Q: How does an antibody grip a site where oily side chains lie among charged ones? Covering the oily groups releases water, but burying a charge without a partner is costly. The target is a PadR family transcriptional regulator from Sulfolobaceae.

Target sequence: MKGERMIILRGLLPVFVSFIIYKRGKRARAADIVKDLQCLYGKPIPKSLVFTTLKRLIRYGVVEKETDGNRTFYILNEDGEVFLIRHIEILKNLNVVIQKVIKEMENNG

Starting antibody Fv: VH: QVQLVQSGAEVKKPGASVKVSCKASGYTFDDGFHNWVRQAPGQGLEWMGEIFSADGLPYYDEKFQGRVTMTRDTSISTAYMELSRLRSDDTAVYYCARRVLDGKRYKYYWGQGTTVTVSS VL: DIQMTQSPSFLSASVGDRVTITCRASQSYGKLYAWYQQKPEKAPKRLIYKTSNLESGVPSRFSGSGSGTEFTLTISSLQPEDFATYYCQQLNPRSYTFGQGTKLEIK

The predicted pose of the binder on its target:
Amino acid sequence: MKGERMIILRGLLPVFVSFIIYKRGKRARAADIVKDLQCLYGKPIPKSLVFTTLKRLIRYGVVEKETDGNRTFYILNEDGEVFLIRHIEILKNLNVVIQKVIKEMENNG
Amino acid sequence: QVQLVQSGAEVKKPGASVKVSCKASGYTFDDGFHNWVRQAPGQGLEWMGEIFSADGLPYYDEKFQGRVTMTRDTSISTAYMELSRLRSDDTAVYYCARRVLDGKRYKYYWGQGTTVTVSS
Amino acid sequence: DIQMTQSPSFLSASVGDRVTITCRASQSYGKLYAWYQQKPEKAPKRLIYKTSNLESGVPSRFSGSGSGTEFTLTISSLQPEDFATYYCQQLNPRSYTFGQGTKLEIK
């Protein structure tokens, strides 16, 4: 089950990182993203995993990299806002299915 | 240089299905969005939906939900749109459009269009 | 259930004219608006994104503006190649909704 949970976590990271950038006014530094992601999961998250996820989001065309002097910011662009909203709707529907399965196992058991 | 080449024109009967392909040449590894837009004769543009290439998850306009299926094969840079239970008012030119990173900004590239005619 | 309404539906103008096309949204989504140009038997071409940002390679005589639910495309000095159909588009959570179009013809 460790591999299954790790796979699900990795598959959701682009959505969760996009959400974190969105909440910070659609503009965030990697350090702040790491902090907020750790808060969301309630456990330490490696910085390398966050940078890997940001690289994927840039490749997906939903996050843009901006340099302001010596500081780097990650920007959720207009396509990224739509990406986030649509994928949250997908997760909402999945959550309904998951809750139904859990309830059936607990109530019918 | 990105170029989108769509499959050829189709003539279909009501009730049938059609599947249109859209191939990007140049074999870039961009994991972007493929959009599908149609235009009936003498009418305006109508957005049908999109597919996010990286995870293969589509999002459809409500008007087409239940009749449209959008897929992709990233190994050959090709997107597909299938429309089922065709009606005469599905007669249109079907376009694909793909966002591709050009410099620091994404630009839309459009296919040449695929004419689908639905007649008895 | 968002609608985009363009005005006018048809516009007749001469080379050198200043033209303005207006698009009204039934619901606002900030500045997530685009403008497209389509010539006969051609695929559409995006001119403006995020209300006022000019796409690369688009002539500076094109400009976009607006706020709330009303957005405009302006061509400051009409050229022969500008006679086309123009569409606004709103990027919203349910769709990328197009307006009905404005056909711009030679007077």

A: The structures and binding effects discussed here are all computed, not measured. Numbering runs sequentially along each chain, and antibody residues are marked VH or VL. Each mutant is built on and compared with the reference, the best design so far.

Q: Is the VH F33Y mutant a stronger binder than the starting design?

A: No, it is predicted to be weaker. The mutation adds a hydroxyl to a ring in CDR-H1. Neither design can be placed reliably on the target, so contacts cannot explain the loss. VH Phe33 stays.

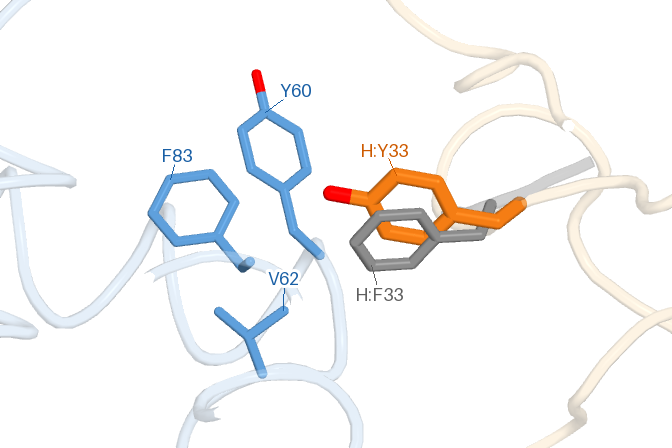
VH F33Y, with the old side chain in gray, the new one in orange, and target Tyr60, Val62 and Phe83 in blue. Throughout, dashed lines are the polar contacts of just the one model drawn; the discussion ignores those that don't recur across predictions.

Q: Does VH L57Y weaken or strengthen binding?

A: It weakens predicted binding. A branched aliphatic side chain in CDR-H2 becomes a larger aromatic one, but the binding geometry remains too uncertain to supply a reason. The starting design is still the reference.

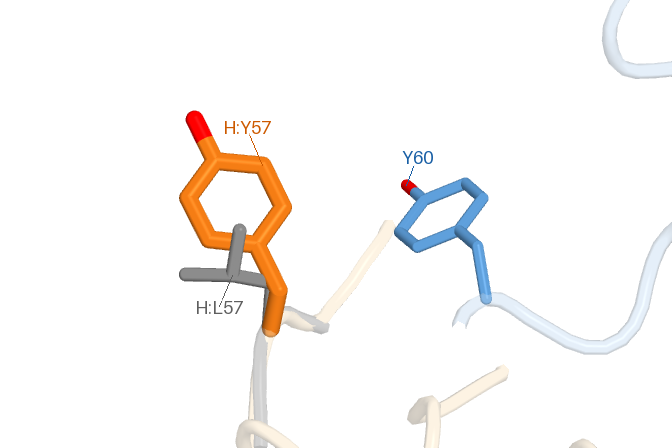
VH L57Y near target Tyr60, with the old binder laid onto the new pose.

Q: After VH D31T, does the antibody bind more or less avidly?

A: Far more avidly, the prediction suggests. A credible pose now emerges, with VH Thr31 of CDR-H1 resting against target Tyr60 and Gly61, where a helix gives way to a loop. Threonine is neutral and carries a methyl group, so it is probably easier to bury here than a carboxylate. This mutant becomes the reference.

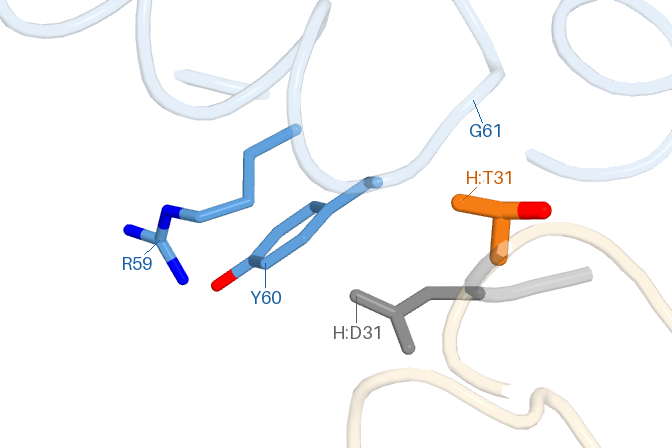
VH D31T beside target Arg59, Tyr60 and Gly61, with the old binder laid onto the new pose.

Q: How would you summarise the consequence of VL N92G?

A: Essentially unaltered binding, as modelled. VL Asn92 in CDR-L3 only grazes target Arg86, whereas glycine makes a backbone hydrogen bond with it. VL Lys50 gains contact with target Glu78, but VL Leu32 and VL Pro93 leave target Ile85. The gains and losses may cancel, and the mutation is not kept.

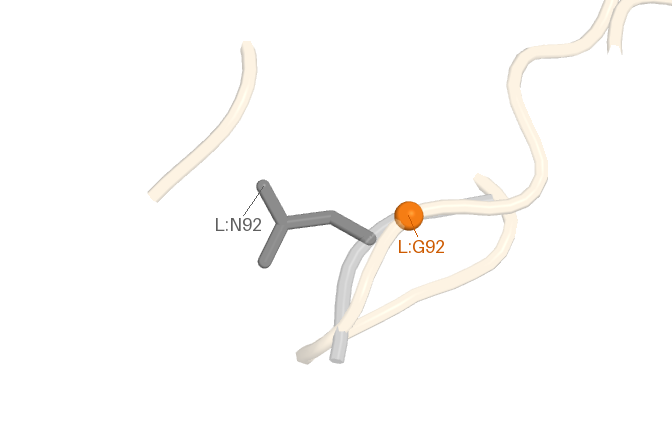
VL N92G, with no target residue near enough to be drawn.

Q: Does VH Y59T improve complementarity at the interface?

A: Yes, predicted binding improves. Both side chains at this CDR-H2 position lie against target Arg86, and the differences appear elsewhere. VL Leu91 reaches target Val82 and Ile85, and VL Asn92 gains a backbone hydrogen bond to target Arg86, although VL Leu32 leaves target Ile85. The smaller threonine may let CDR-L3 settle closer to that helix. It joins the reference.

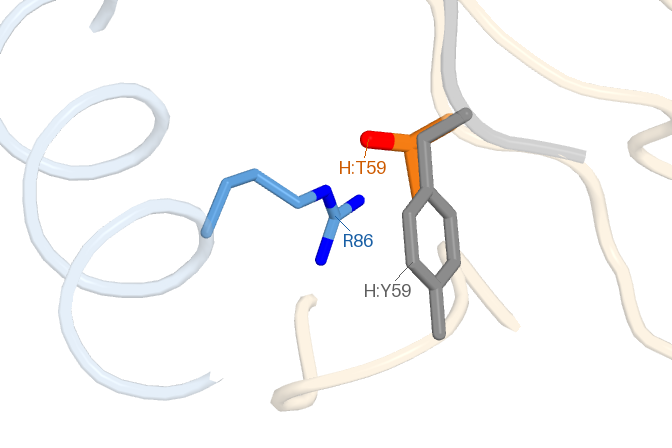
VH Y59T beside target Arg86.

Q: What happens to binding if we go with VL L91V?

A: It is expected to get weaker. Valine in CDR-L3 still touches target Val82 and Ile85, and VL Leu32 regains target Ile85, so the contacts alone do not explain it. Perhaps the shorter side chain fits less snugly in this version of the loop. VL Leu91 stays.

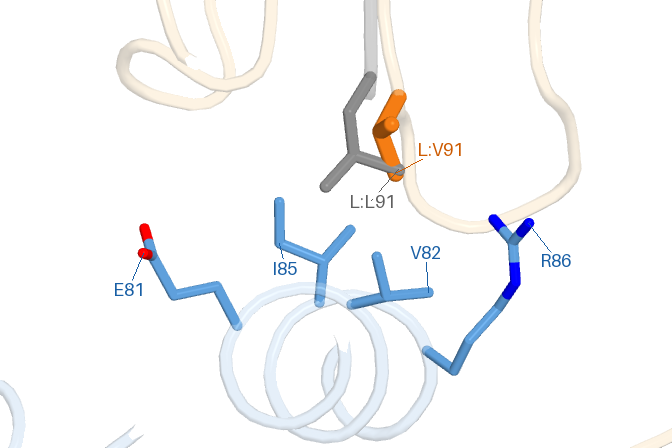
VL L91V with target Glu81, Val82, Ile85 and Arg86.

Q: Is VH F52V a stronger binder than the reference?

A: No, it is predicted to be far weaker. VH Phe52 in CDR-H2 covers target Tyr60, Val62 and Phe83, while valine reaches only the tyrosine. The pose shifts: VH Thr31 slides from target Tyr60 and Gly61 to Arg59, and VH Phe33 trades target Val82 for Val62. The large ring seems to fill a hydrophobic patch and hold its neighbours in register, and it is retained.

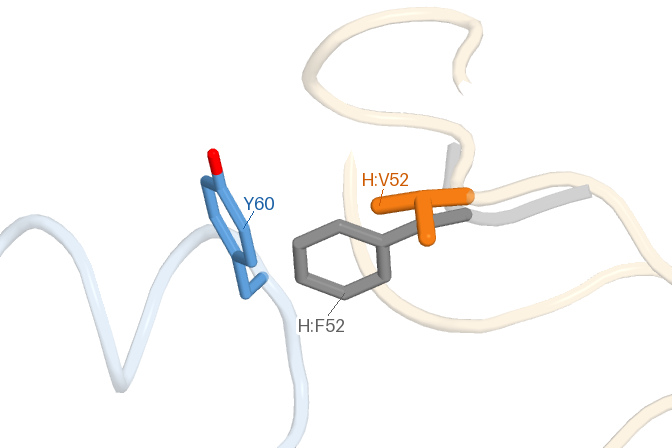
VH F52V beside target Tyr60, with the old binder laid onto the new pose.

Q: Does VH F33Y + VL Y49D + VL N92M + VL Y96K weaken or strengthen binding?

A: It greatly weakens computed binding. Framework residue VL Tyr49 lies against target Glu78, and aspartate puts a like charge there. VL Met92 exchanges the backbone bond to target Arg86 for contact with Glu81 and Ile85. VH Tyr33 keeps the old ring's partners, and VL Lys96 leans on target Val82, which the tyrosine only brushes.

Elsewhere, VH Arg99 loses its salt bridge with target Asp79. Disturbed charge pairing is a plausible cause, but no single mutation can be blamed. None is kept.

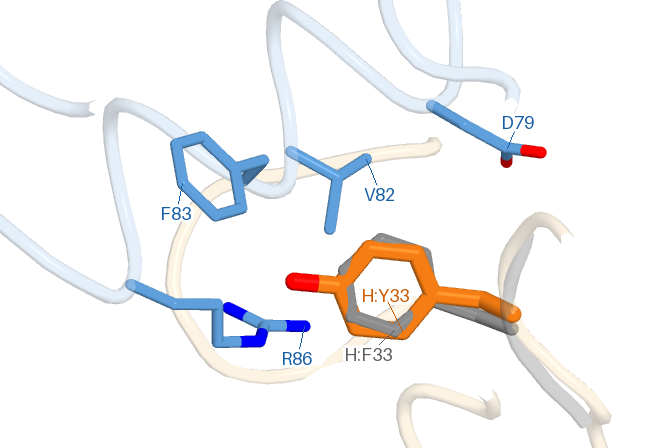
VH F33Y with target Asp79, Val82, Phe83 and Arg86.

Q: After VH D55E + VH L101K + VL K31D + VL R94S, is binding more or less avid?

A: More avid, by the prediction. VH Asp55 in CDR-H2 has no stable partner, but the longer glutamate hydrogen bonds to target Tyr60 and His87. VL Lys31 in CDR-L1 is likewise unengaged, whereas aspartate forms a salt bridge with target Lys26, despite sitting near target Glu81.

VL Ser94 gives up the arginine's salt bridge with target Glu89, and VH position 101 makes no lasting contact either way. The new polar pairings probably outweigh the loss, though their separate contributions are unknown. All four mutations enter the reference.

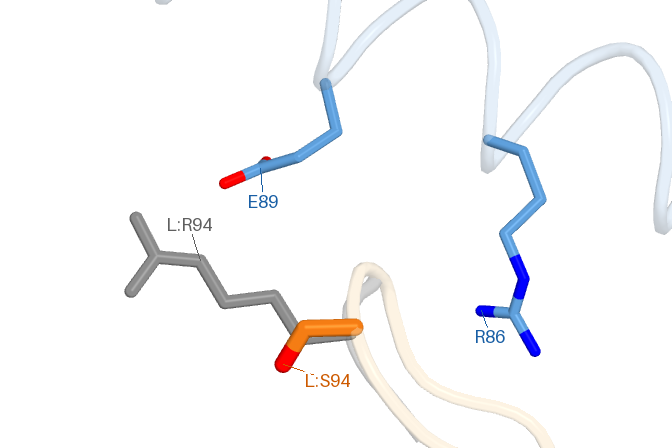
VL R94S with target Arg86 and Glu89.

Q: Summarise the binding consequence of VH F52E + VH E55D + VL Y29R + VL S95R.

A: Sharply reduced binding is predicted. VH Glu52 abandons the ring's hydrophobic patch and only skims target Tyr60. VH Asp55 still bonds to that tyrosine and gains a salt bridge with target Arg59, but misses His87. VL Arg95 loses the serine's backbone bond to target Arg86, while VL position 29 remains peripheral. Losing the ring is a likely contributor, given VH F52V. The reference stands.

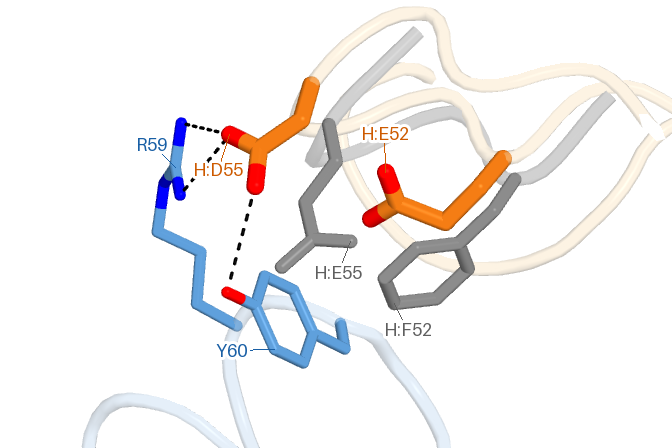
VH F52E + VH E55D near target Arg59 and Tyr60, with the old binder laid onto the new pose.

Q: Does VH F33R improve the fit to the target?

A: No, modelled binding becomes much worse. VH Phe33 sits against target Asp79, Val82 and Phe83. Arginine forms a salt bridge with the aspartate but leaves the valine and phenylalanine, and it approaches the like charge of target Arg86. The pose moves, and the backbone bond from VH Gly32 switches from target Tyr60 to Arg59. An ion pair apparently cannot replace this nonpolar packing, so the phenylalanine stays.

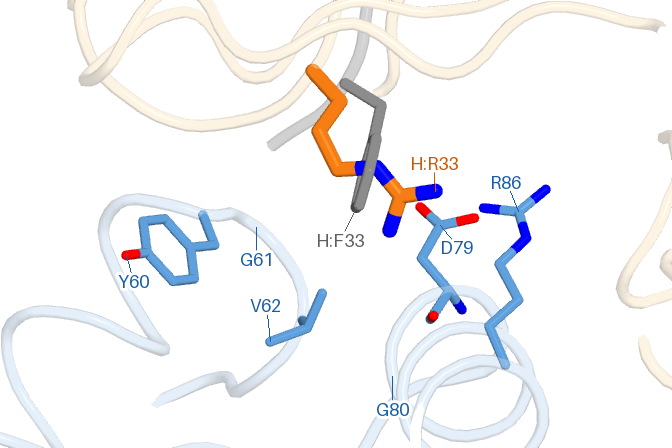
VH F33R with target Tyr60, Gly61, Val62, Asp79, Gly80 and Arg86, the old binder laid onto the new pose.

Q: What happens with VH T31E + VH F52N + VL K50N + VL L91Y?

A: Predicted binding gets far weaker. VH Glu31 meets target Arg59 instead of Tyr60 and Gly61. VH Asn52 bonds to the backbone of target Tyr60 but loses Val62 and Phe83. VL Asn50 reduces a salt bridge with target Glu81 to a hydrogen bond, and VL Tyr91 trades target Ile85 for Glu78. VH Phe33 also leaves target Val82 and Phe83. Together the mutations seem to dismantle the hydrophobic centre, and the set is dropped.

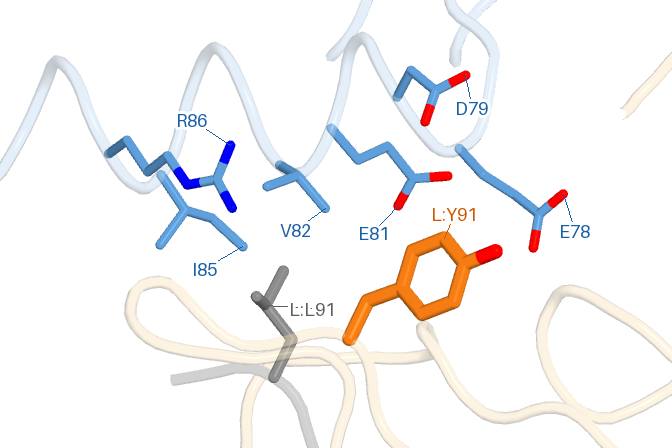
VL L91Y with target Glu78, Asp79, Glu81, Val82, Ile85 and Arg86.

Q: Is VL L91M a stronger binder than the reference?

A: No, it is predicted to be about equivalent. Methionine keeps leucine's contacts with target Val82 and Ile85 and adds Arg86, while VL Leu32 leaves target Glu78 and VL Pro93 leaves target Ile85. A flexible nonpolar chain appears to serve equally well. The reference keeps leucine.

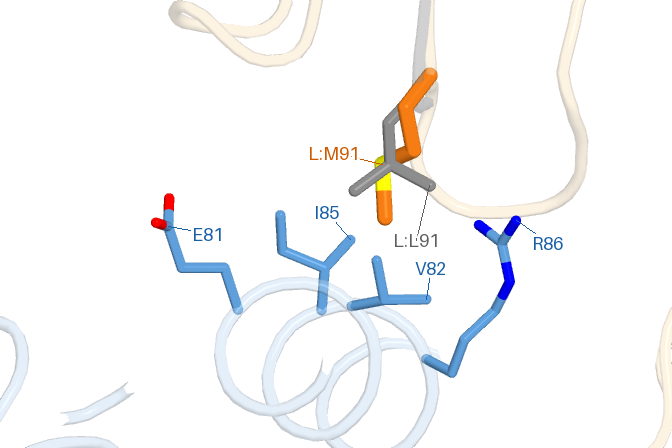
VL L91M with target Glu81, Val82, Ile85 and Arg86.

Q: On the present reference, does VH F52V weaken or strengthen binding?

A: It again weakens predicted binding severely. Valine loses target Val62 and Phe83 and scarcely reaches Tyr60, while VH Thr31 and VH Phe33 slip as before. The polar contacts acquired since then apparently cannot compensate for the ring. VH Phe52 stays.

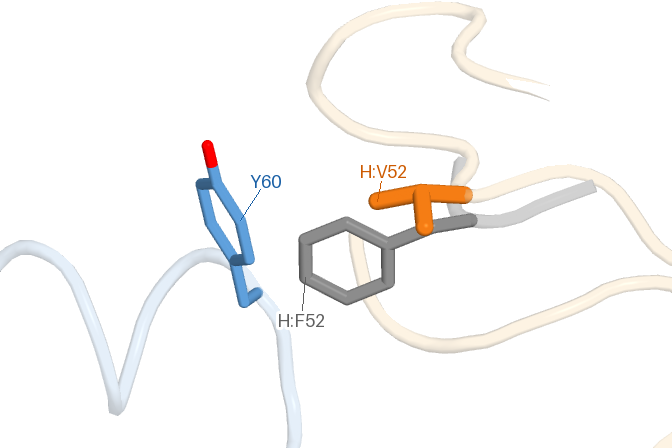
VH F52V near target Tyr60, with the old binder laid onto the new pose.

Q: After VH T59Y, does the antibody bind more or less avidly?

A: Less avidly, it seems from the prediction. The restored tyrosine touches target Arg86 just as threonine does. Despite some gains elsewhere, VH Phe52 loses target Val62 and VH Arg99 loses its salt bridge with target Glu78. The comparison favors threonine in both backgrounds, suggesting that bulk here affects how other residues sit. VH Thr59 stays.

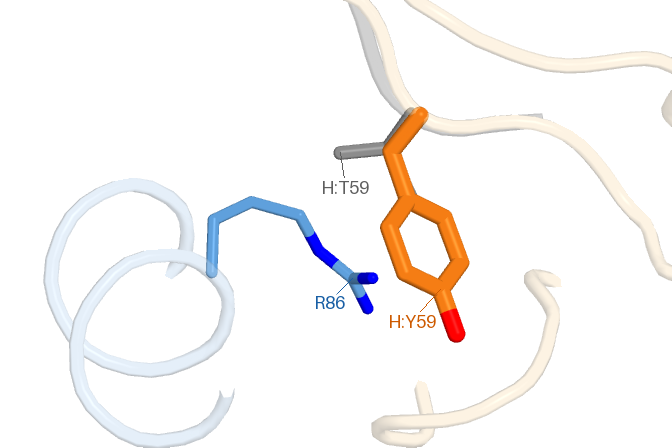
VH T59Y beside target Arg86.

Q: What is the binding consequence of VH Y106R, in brief?

A: Roughly unaltered binding is expected. VH Tyr106 in CDR-H3 touches and hydrogen bonds to target Glu64, while arginine only brushes target Asn77 and Glu78. VH Arg99 loses its salt bridge with target Glu78, but VL Tyr49 and VL Lys50 move against that residue, perhaps compensating. The mutation is not carried forward.

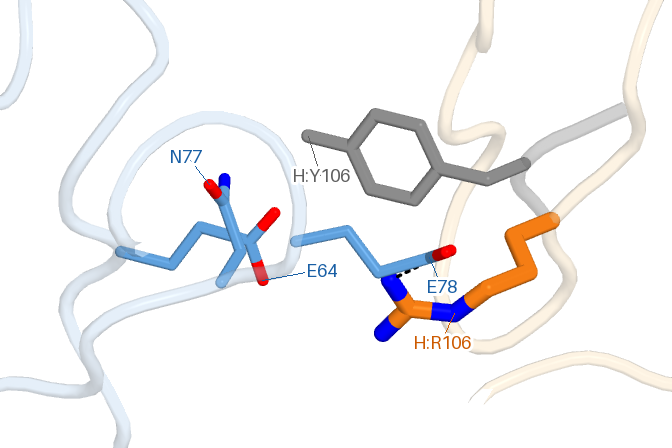
VH Y106R with target Glu64, Asn77 and Glu78.

Q: Does VL Y33R + VL L91V + VL P93S + VL Y96T improve complementarity?

A: No, computed binding is about unchanged. VL position 33 has no stable contact either way. VL Val91 only grazes target Val82 and Ile85, and VL Ser93 loses proline's packing against target Ile85 and Glu89 while keeping the backbone bond to Arg86. VL Thr96 turns a faint contact with target Arg86 into a hydrogen bond, and VL Leu32 moves onto target Val82. These gains may offset the valine, which was unfavorable alone. The reference stands.

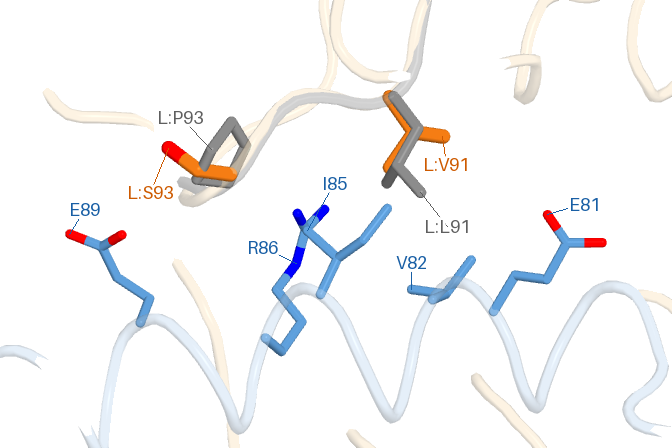
VL L91V + VL P93S with target Glu81, Val82, Ile85, Arg86 and Glu89.

Q: Which design is best overall?

A: The one carrying VH D31T + VH D55E + VH Y59T + VH L101K + VL K31D + VL R94S. It is predicted to bind far better than the start, with a confidently modelled interface.

Its sequence: VH: QVQLVQSGAEVKKPGASVKVSCKASGYTFDTGFHNWVRQAPGQGLEWMGEIFSAEGLPTYDEKFQGRVTMTRDTSISTAYMELSRLRSDDTAVYYCARRVKDGKRYKYYWGQGTTVTVSS VL: DIQMTQSPSFLSASVGDRVTITCRASQSYGDLYAWYQQKPEKAPKRLIYKTSNLESGVPSRFSGSGSGTEFTLTISSLQPEDFATYYCQQLNPSSYTFGQGTKLEIK

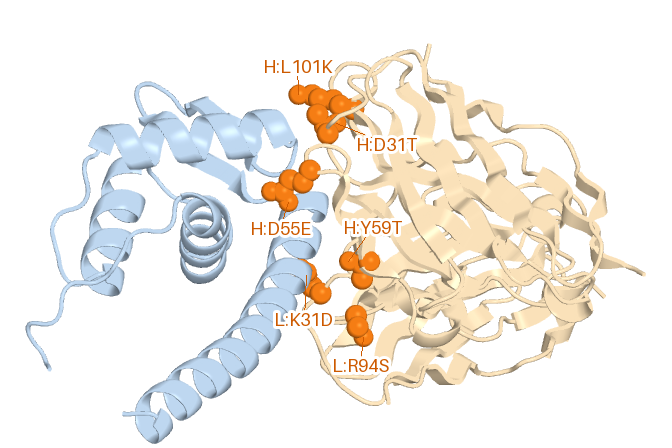
The whole final complex, with the target in pale blue, the binder in pale orange and the side chains that differ from the start as orange spheres.

Q: What does this target want from a binder?

A: The predictions favor a nonpolar centre: VH Phe33 and VH Phe52 over target Tyr60, Val62, Val82 and Phe83, with leucine or methionine at VL 91 against target Val82 and Ile85. They prefer threonine to aspartate at VH 31, beside target Tyr60 and Gly61, and threonine to tyrosine at VH 59, beside target Arg86.

Around that centre, the favored design matches charges. VH Arg99 pairs with target Glu64, Glu78 and Asp79, and VL Arg46 with target Glu78, while VH Glu50 and the CDR-L3 backbone hold target Arg86. VH Glu55 and VL Asp31 reach target His87 and Lys26 respectively, though their benefit is seen only within a group. VH 106 and parts of CDR-L3 tolerate change.

Above all, the predictions argue against replacing the central rings with small or charged side chains, even for a new salt bridge or hydrogen bond. More tentatively, they disfavor a hydroxyl on the VH 33 ring and an acid at VL 49, next to target Glu78.